# Designing a minibinder for the MICAL3 calponin-homology domain

The target is the calponin-homology (CH) domain of human [F-actin]-monooxygenase MICAL3.

Target sequence: VARSSKLLGWCQRQTDGYAGVNVTDLTMSWKSGLALCAIIHRYRPDLIDFDSLDEQNVEKNNQLAFDIAEKELGISPIMTGKEMASVGEPDKLSMVMYLTQFYEMFK

Starting binder sequence: SIKLSPETRRRAKRRIRRLIFEAYPGSEKNFDRIFRYLLSLIEALLEQGFSEDEALEKVIRLIHKVIAELQ

Co-folded model of the target and the binder:
Amino acid sequence: VARSSKLLGWCQRQTDGYAGVNVTDLTMSWKSGLALCAIIHRYRPDLIDFDSLDEQNVEKNNQLAFDIAEKELGISPIMTGKEMASVGEPDKLSMVMYLTQFYEMFK
Amino acid sequence: SIKLSPETRRRAKRRIRRLIFEAYPGSEKNFDRIFRYLLSLIEALLEQGFSEDEALEKVIRLIHKVIAELQ
Repeated sequence: VARSSKLLGWCQRQTDGYAGVNVTDLTMSWKSGLALCAIIHRYRPDLIDFDSLDEQNVEKNNQLAFDIAEKELGISPIMTGKEMASVGEPDKLSMVMYLTQFYEMFK
Repeated sequence: SIKLSPETRRRAKRRIRRLIFEAYPGSEKNFDRIFRYLLSLIEALLEQGFSEDEALEKVIRLIHKVIAELQ
């Protein structure tokens, strides 16, 4: 892969400044659900109380992000919060597929 | 819920599998999840009034963008 993936770079820029979010890849950086919530909050701050989130609530954070993205943005979920919490490392193809939808919507 | 015909679904699955596996051979284990997801996107587009051809084309364009990110 090119050193500066367009998707990764975009994700880093959109999540810059969000506490507890340091996007360095398209897999493990997304596990807690905070990065997804940050993307949503960046464009729709009315939908998520970001400061109330706890990185330890992996299932809840991811399910919240998936539900809000589907309901408010029309972005279908790739998995459930429970599935995200149960895996050690999110599947890269799955994450790139899902995140590309945000990128295409907001770029 | 509007669904693809079984024949169209099988053809789409074969085409999509070829595209993804040629570009990212390590994806084989997760293909069923990926195809289920892509199928849900197609079905959502059908519900919005797009034709089967239009919905499939949109999903194929998404796949090409994803492949570009993986390489």

All structures and effects on binding described here are computed, not measured.

## Helix 2 and its neighbours on helix 3

Round 1. What does L41I/A44K, on the binder's helix 2, do to binding?

Prediction: Predicted affinity is higher, and this variant becomes the template, the best design so far and the basis for further mutations. Lys44 forms a salt bridge with target Glu70, where alanine had no stable contact. Ile41, like leucine, only grazes target Ser76 and Gln101. The new charge pair is a plausible cause, but the two mutations cannot be separated.

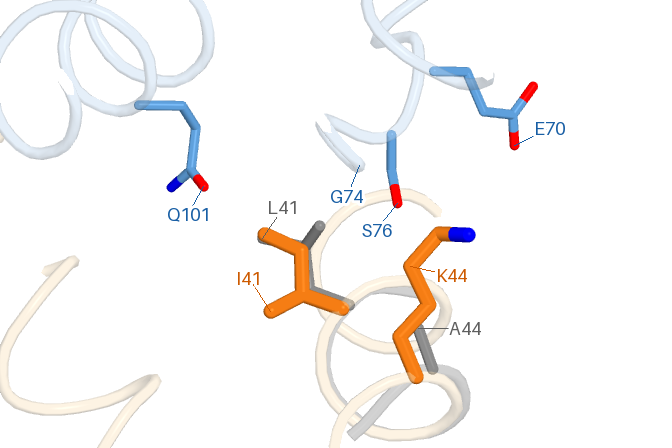
A44K and L41I, with old side chains in gray, new ones in orange, and target Glu70, Gly74, Ser76 and Gln101 in blue. These views use one predicted model apiece and draw its polar contacts as dashes; the description keeps to bonds found in a majority of the models.

Round 2. How does I34W/L70M, spanning helices 2 and 3, compare?

Prediction: Predicted affinity is about the same, so the template stays. Trp34 keeps isoleucine's contacts with target Leu93, Ser94 and Met97 and adds a hydrogen bond to Ser94. Binder Met70 adds target Leu93 to leucine's partners, Lys92 and Val96. Binder Tyr24 and Asn30 lose their contacts, which may offset these gains.

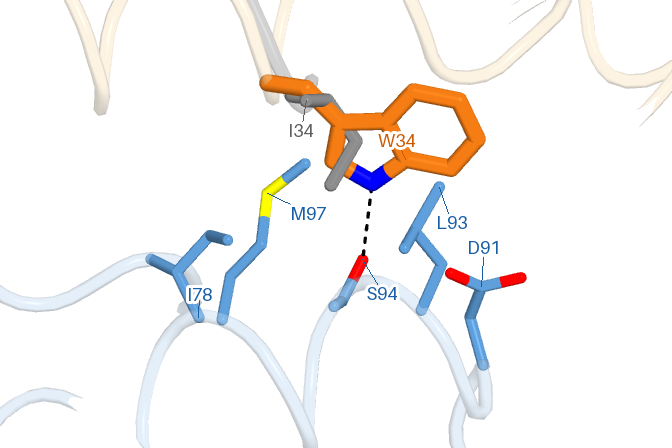
I34W beside target Leu93, Ser94 and Met97.

Round 3. What follows from Y37V/L62K, on the same two helices?

Prediction: The pair is predicted to weaken binding greatly and is dropped. Tyr37 lay against target Ser76, Pro77, Ile78, Met97 and Tyr98 and hydrogen-bonded to the Ser76 backbone; valine reaches only Ile78 and Met97. Lys62 leaves target Met97 and Thr100 for Val1, and the binder shifts position. Both mutations probably remove useful nonpolar packing.

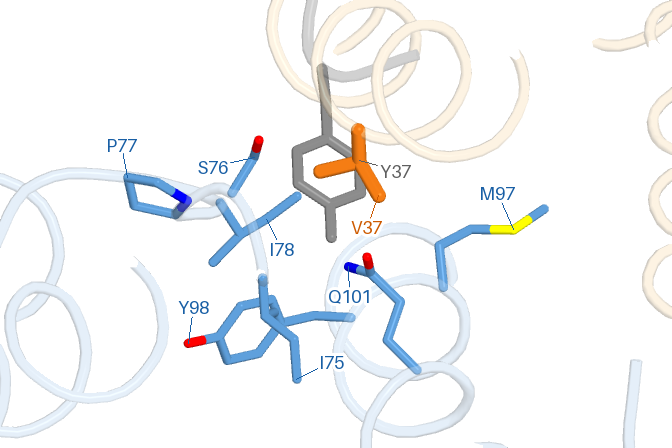
Y37V with target Ser76, Pro77, Ile78, Met97 and Tyr98.

Round 4. How does the binder fare with K44S/V66A, on helices 2 and 3?

Prediction: It is slightly less likely to bind, by the model, and the template stands. Ser44 gives up the salt bridge to target Glu70. Ala66 still touches target Val96 and Met97, though it offers less nonpolar surface than valine. Either change could account for the small loss.

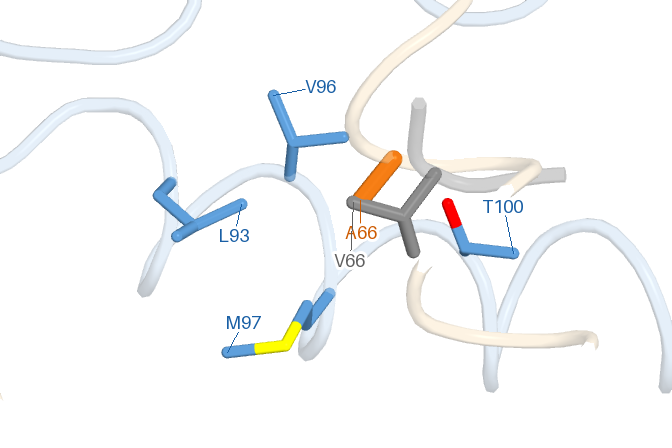
V66A facing target Leu93, Val96, Met97 and Thr100.

## The rim, the loop and the end of helix 3

Round 5. What is the effect of H64N, on helix 3?

Prediction: Predicted affinity is essentially unchanged, and the mutation is not kept. Neither histidine nor asparagine has a lasting contact with the target here, which fits the neutral result.

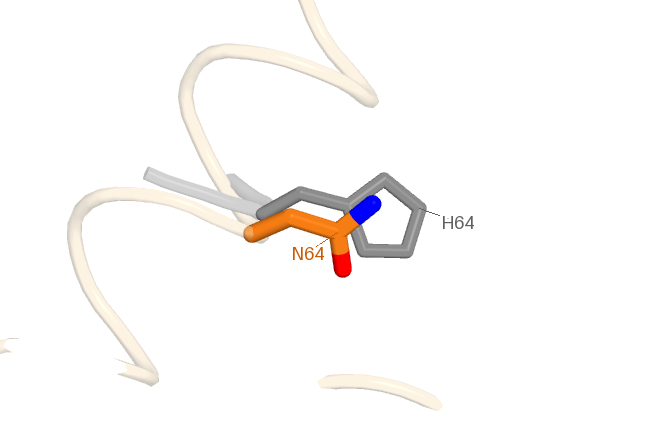
H64N, with no target residue near enough to be drawn.

Round 6. What happens with R11E/I41L, on helices 1 and 2?

Prediction: Predicted affinity is slightly lower, so the template stays. Binder position 11 makes no stable contact with either charge, and Leu41 skims target Ser76 and Gln101 as isoleucine did. The contacts do not explain the decline.

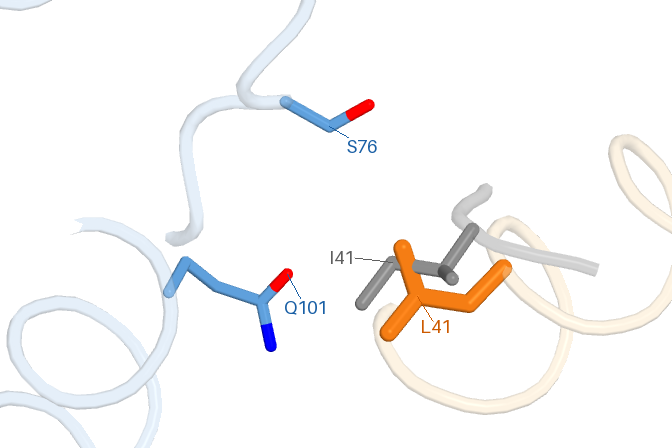
I41L near target Ser76 and Gln101.

Round 7. How does S27F, in the loop before helix 2, affect binding?

Prediction: The variant is about as likely to bind, by the model, and is set aside. Phenylalanine, like serine, only brushes target Leu93. A larger nonpolar group seems to offer little when it finds no surface to settle against.

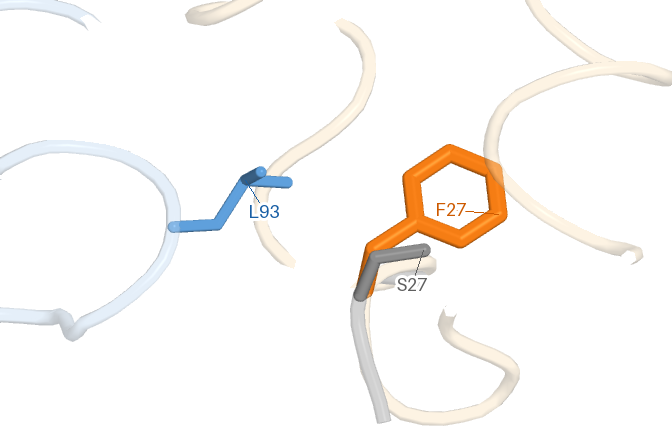
S27F near target Leu93.

Round 8. What does Y24M do in the same loop?

Prediction: It is predicted to leave binding much as it was, and Tyr24 stays. Methionine rests on target Leu93 just as tyrosine did, suggesting that this contact does not require an aromatic ring or a hydroxyl.

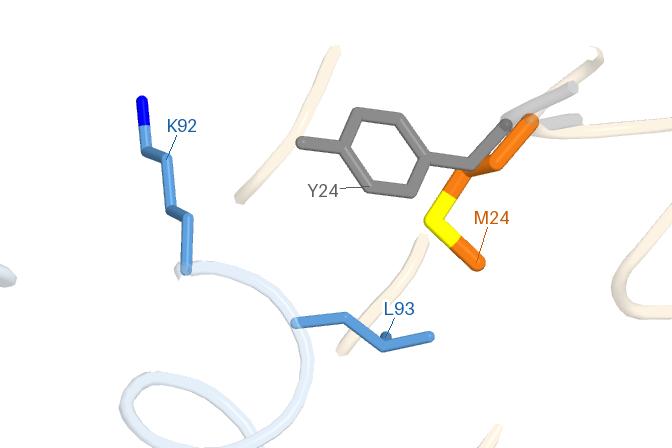
Y24M beside target Lys92 and Leu93.

Round 9. What comes of L70D, at the end of the binder's helix 3?

Prediction: Predicted affinity is far lower, and leucine is retained. Binder Leu70 lay against target Lys92 and Val96. Aspartate forms a salt bridge with Lys92 but also brings its charge against nonpolar Val96. Stripping water from a carboxylate probably costs more than the bridge returns, which fits the tolerance of uncharged methionine in round 2.

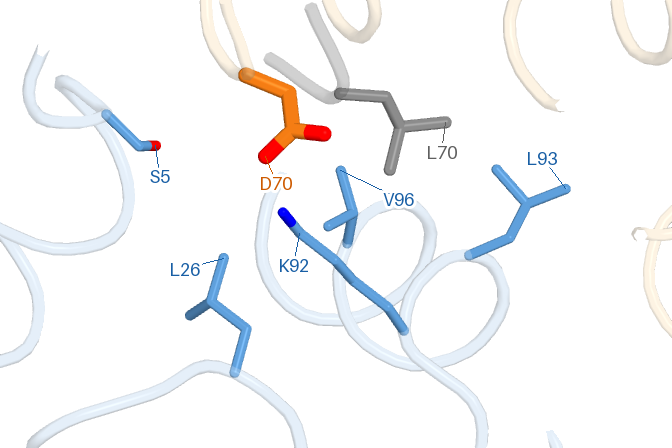
L70D with target Lys92, Leu93 and Val96.

Round 10. How does S40N, on helix 2, compare with the template?

Prediction: Predicted affinity is similar, and Ser40 stays. Serine makes only glancing contact with target Ser76, and asparagine has no steady partner, so there appears to be little at stake.

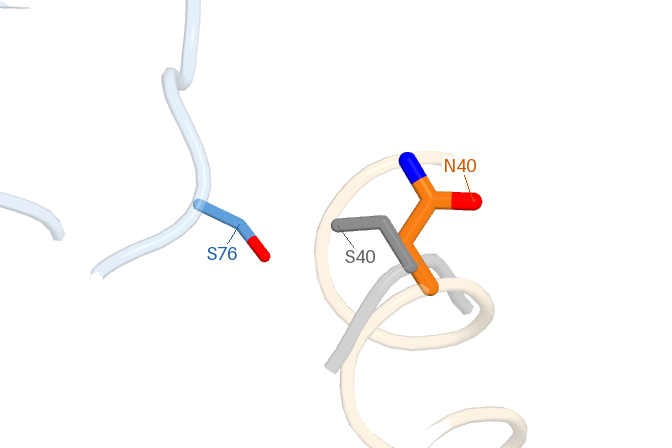
S40N near target Ser76.

## The helical face around target Met97 and its borders

Round 11. What results from I20P/V66F, on helices 1 and 3?

Prediction: The variant is far less likely to bind, by the model, and is discarded. Pro20 loses isoleucine's faint contact with target Leu93, while Phe66 keeps target Val96 and Met97 and adds Thr100. Binder Tyr24 and Asn30 lose their contacts. Proline may distort helix 1 because it lacks a backbone hydrogen-bond donor, or phenylalanine may crowd the interface.

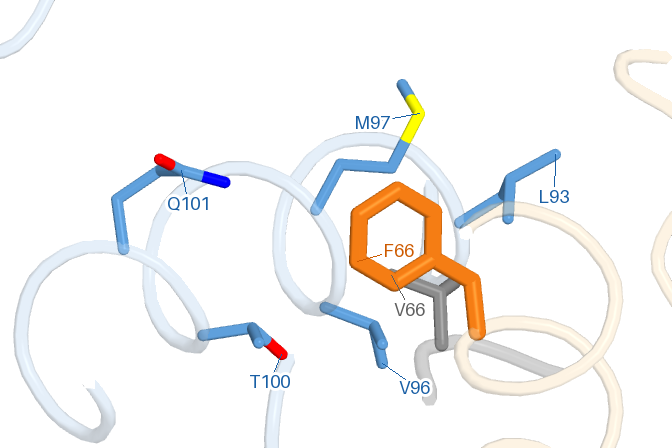
V66F facing target Val96, Met97 and Thr100.

Round 12. How does I41V/R61E, on helices 2 and 3, change the picture?

Prediction: The pair is predicted to strengthen binding and joins the template. Val41 still only grazes target Ser76 and Gln101, and binder position 61 has no stable contact before or after. Elsewhere, binder Arg33 gains a salt bridge to target Asp91, and Tyr37 loses its hydrogen bond to the target's Ser76 backbone. The mutated residues' own contacts do not explain the gain, and neither can take sole credit.

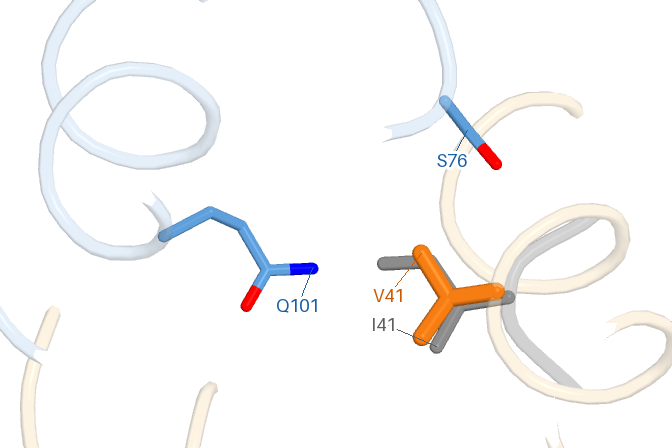
I41V near target Ser76 and Gln101.

Round 13. What does K44A/V66A do on this template?

Prediction: Predicted affinity is lower, and neither mutation is kept. Ala44 loses lysine's salt bridge and packing with target Glu70. Binder Val66 touched target Val96, Met97 and Thr100, whereas alanine reaches only Val96. Both losses may contribute.

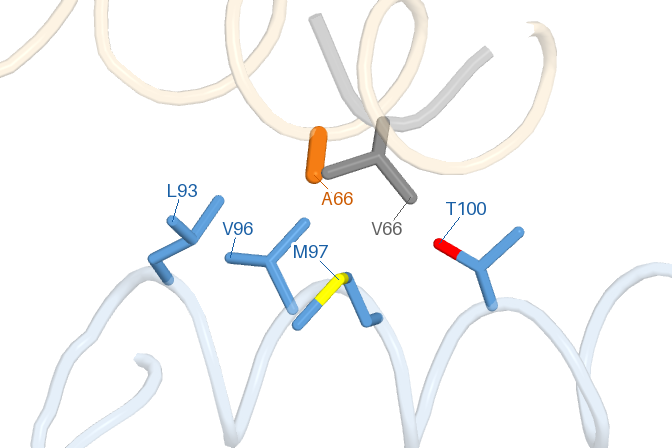
V66A beside target Val96, Met97 and Thr100.

Round 14. What about N30F/V66A, also on helices 2 and 3?

Prediction: This pair is predicted to weaken binding greatly, so the template stands. Phe30 lies against target Asp91 as asparagine did, but a nonpolar ring is probably a poor partner for a carboxylate. Ala66 keeps only target Met97, losing Val96 and Thr100. How the penalty divides between them is unknown.

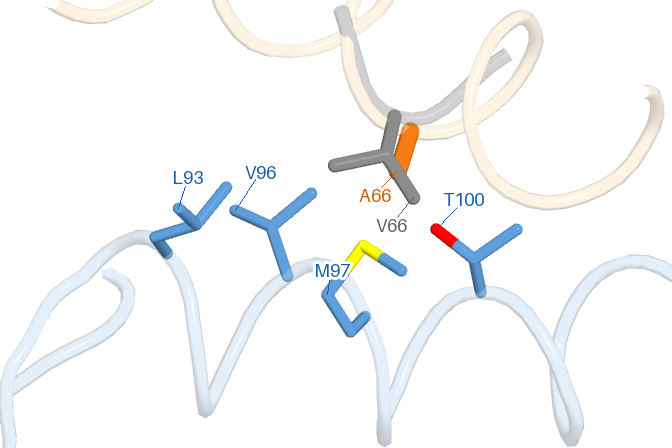
V66A with target Leu93, Val96, Met97 and Thr100.

Round 15. What is the effect of Y37F alone, on helix 2?

Prediction: Predicted affinity is slightly higher, and Phe37 enters the template. Removing the hydroxyl ends a hydrogen bond to target Gln101, but the ring now packs against Gln101 and Tyr98 as well as Ser76, Pro77, Ile78 and Met97. The gain comes even though binder Lys44 loses its salt bridge. This site seems to reward the ring's packing more than the hydroxyl's bond.

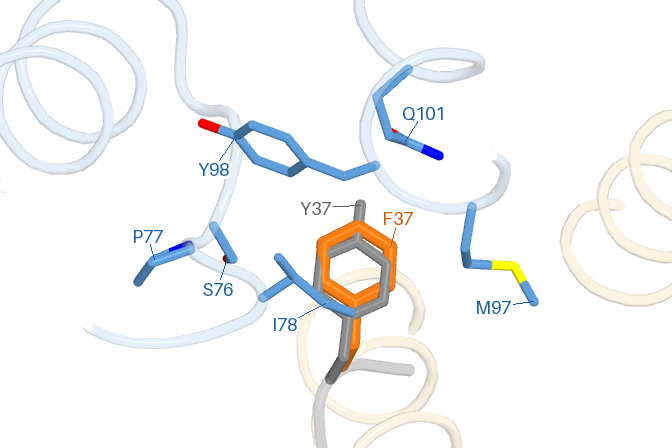
Y37F among target Ser76, Pro77, Ile78, Met97, Tyr98 and Gln101.

Round 16. What does V66A, on helix 3, do by itself?

Prediction: The binder is far less likely to bind, by the model, and Val66 stays. Alanine holds on to target Val96 but loses Met97 and Thr100, and binder Asn30 and Arg33 lose their hydrogen bonds to target Asp91 and Ser94. Here the effect belongs to a single mutation. Valine's branched side chain probably fills space against the target helix that a methyl group cannot.

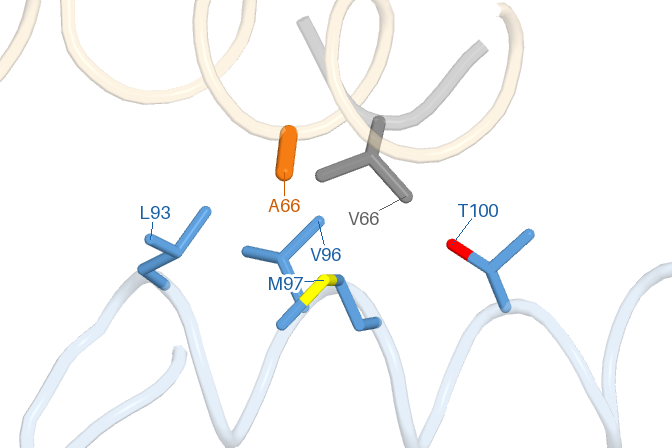
V66A opposite target Val96, Met97 and Thr100.

Round 17. How does the combination F37Y/V66A fare?

Prediction: Predicted affinity is lower than the template's, and the pair is dropped. Tyr37 regains its hydrogen bond to target Gln101, while Ala66 again touches only target Val96. The loss is milder than with V66A alone, so the effects do not simply add. The return of the salt bridge from binder Lys44 to target Glu70 may soften it.

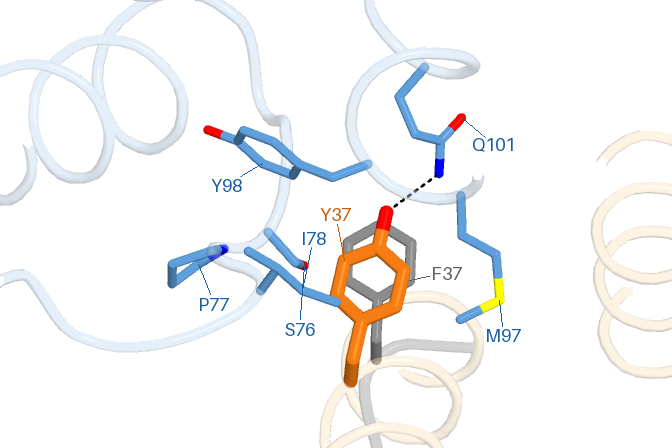
F37Y among target Ser76, Pro77, Ile78, Met97, Tyr98 and Gln101.

Round 18. What follows from R33W, on helix 2?

Prediction: The mutation is predicted to weaken binding greatly and is not kept. Arg33 lay along target Ile78 and hydrogen-bonded to Ser94; tryptophan touches target Val87 instead. Binder Asn30, Ile34 and Phe37 also lose interactions with target Asp91, Ser94 and Met97, respectively. The rigid ring probably unsettles helix 2 where a flexible chain with a polar tip fits.

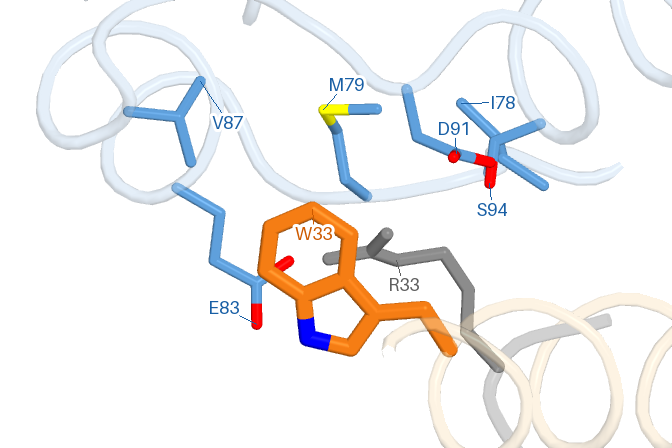
R33W with target Ile78, Val87, Asp91 and Ser94.

## The whole interface

The best design is the template from round 15. It differs from the start by Y37F/L41V/A44K/R61E, its predicted affinity is far higher, and its interface is modelled with confidence.

Final binder sequence: SIKLSPETRRRAKRRIRRLIFEAYPGSEKNFDRIFRFLLSVIEKLLEQGFSEDEALEKVIELIHKVIAELQ

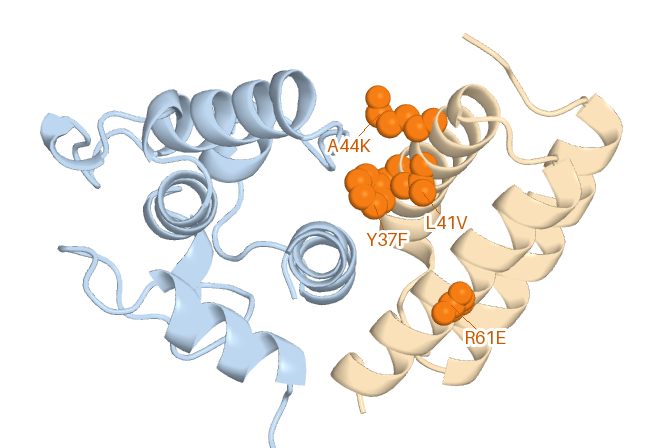
The final complex, with the target in pale blue, the binder in pale orange and the side chains that differ from the start as orange spheres.

The predictions favor a nonpolar face, built from binder helices 2 and 3, that covers target Leu93, Val96, Met97 and Thr100. Binder position 37 suits an aromatic ring between target Ser76 to Ile78 and Met97, with phenylalanine slightly ahead of tyrosine. Position 66 suits valine, and position 70 a nonpolar side chain such as leucine. Binder Tyr24, Ile34, Leu38 and Leu62 complete this face, and methionine at 24 serves about as well.

Around that core, the predictions favor polar side chains. Binder Arg33 hydrogen-bonds to target Ser94, and binder Asn30 to target Asp91. Binder Lys65 pairs with target Glu104, and binder Glu69 bonds to target Ser5 and the Leu7 backbone, though neither is varied here. Binder Val41, Lys44 and Glu61 come from favorable pairs of mutations, so their individual worth is uncertain. The substitutions at binder positions 27, 40 and 64 make little difference.

The clearest things to avoid in the binder are alanine at 66, aspartate at 70 and tryptophan at 33, each predicted to weaken binding greatly on its own. Paired mutations also caution against a small residue at 37, a charge at 62, phenylalanine at 30 or 66, and proline in helix 1. On this surface, the predictions favor keeping close nonpolar packing over trading it for a salt bridge or hydrogen bond.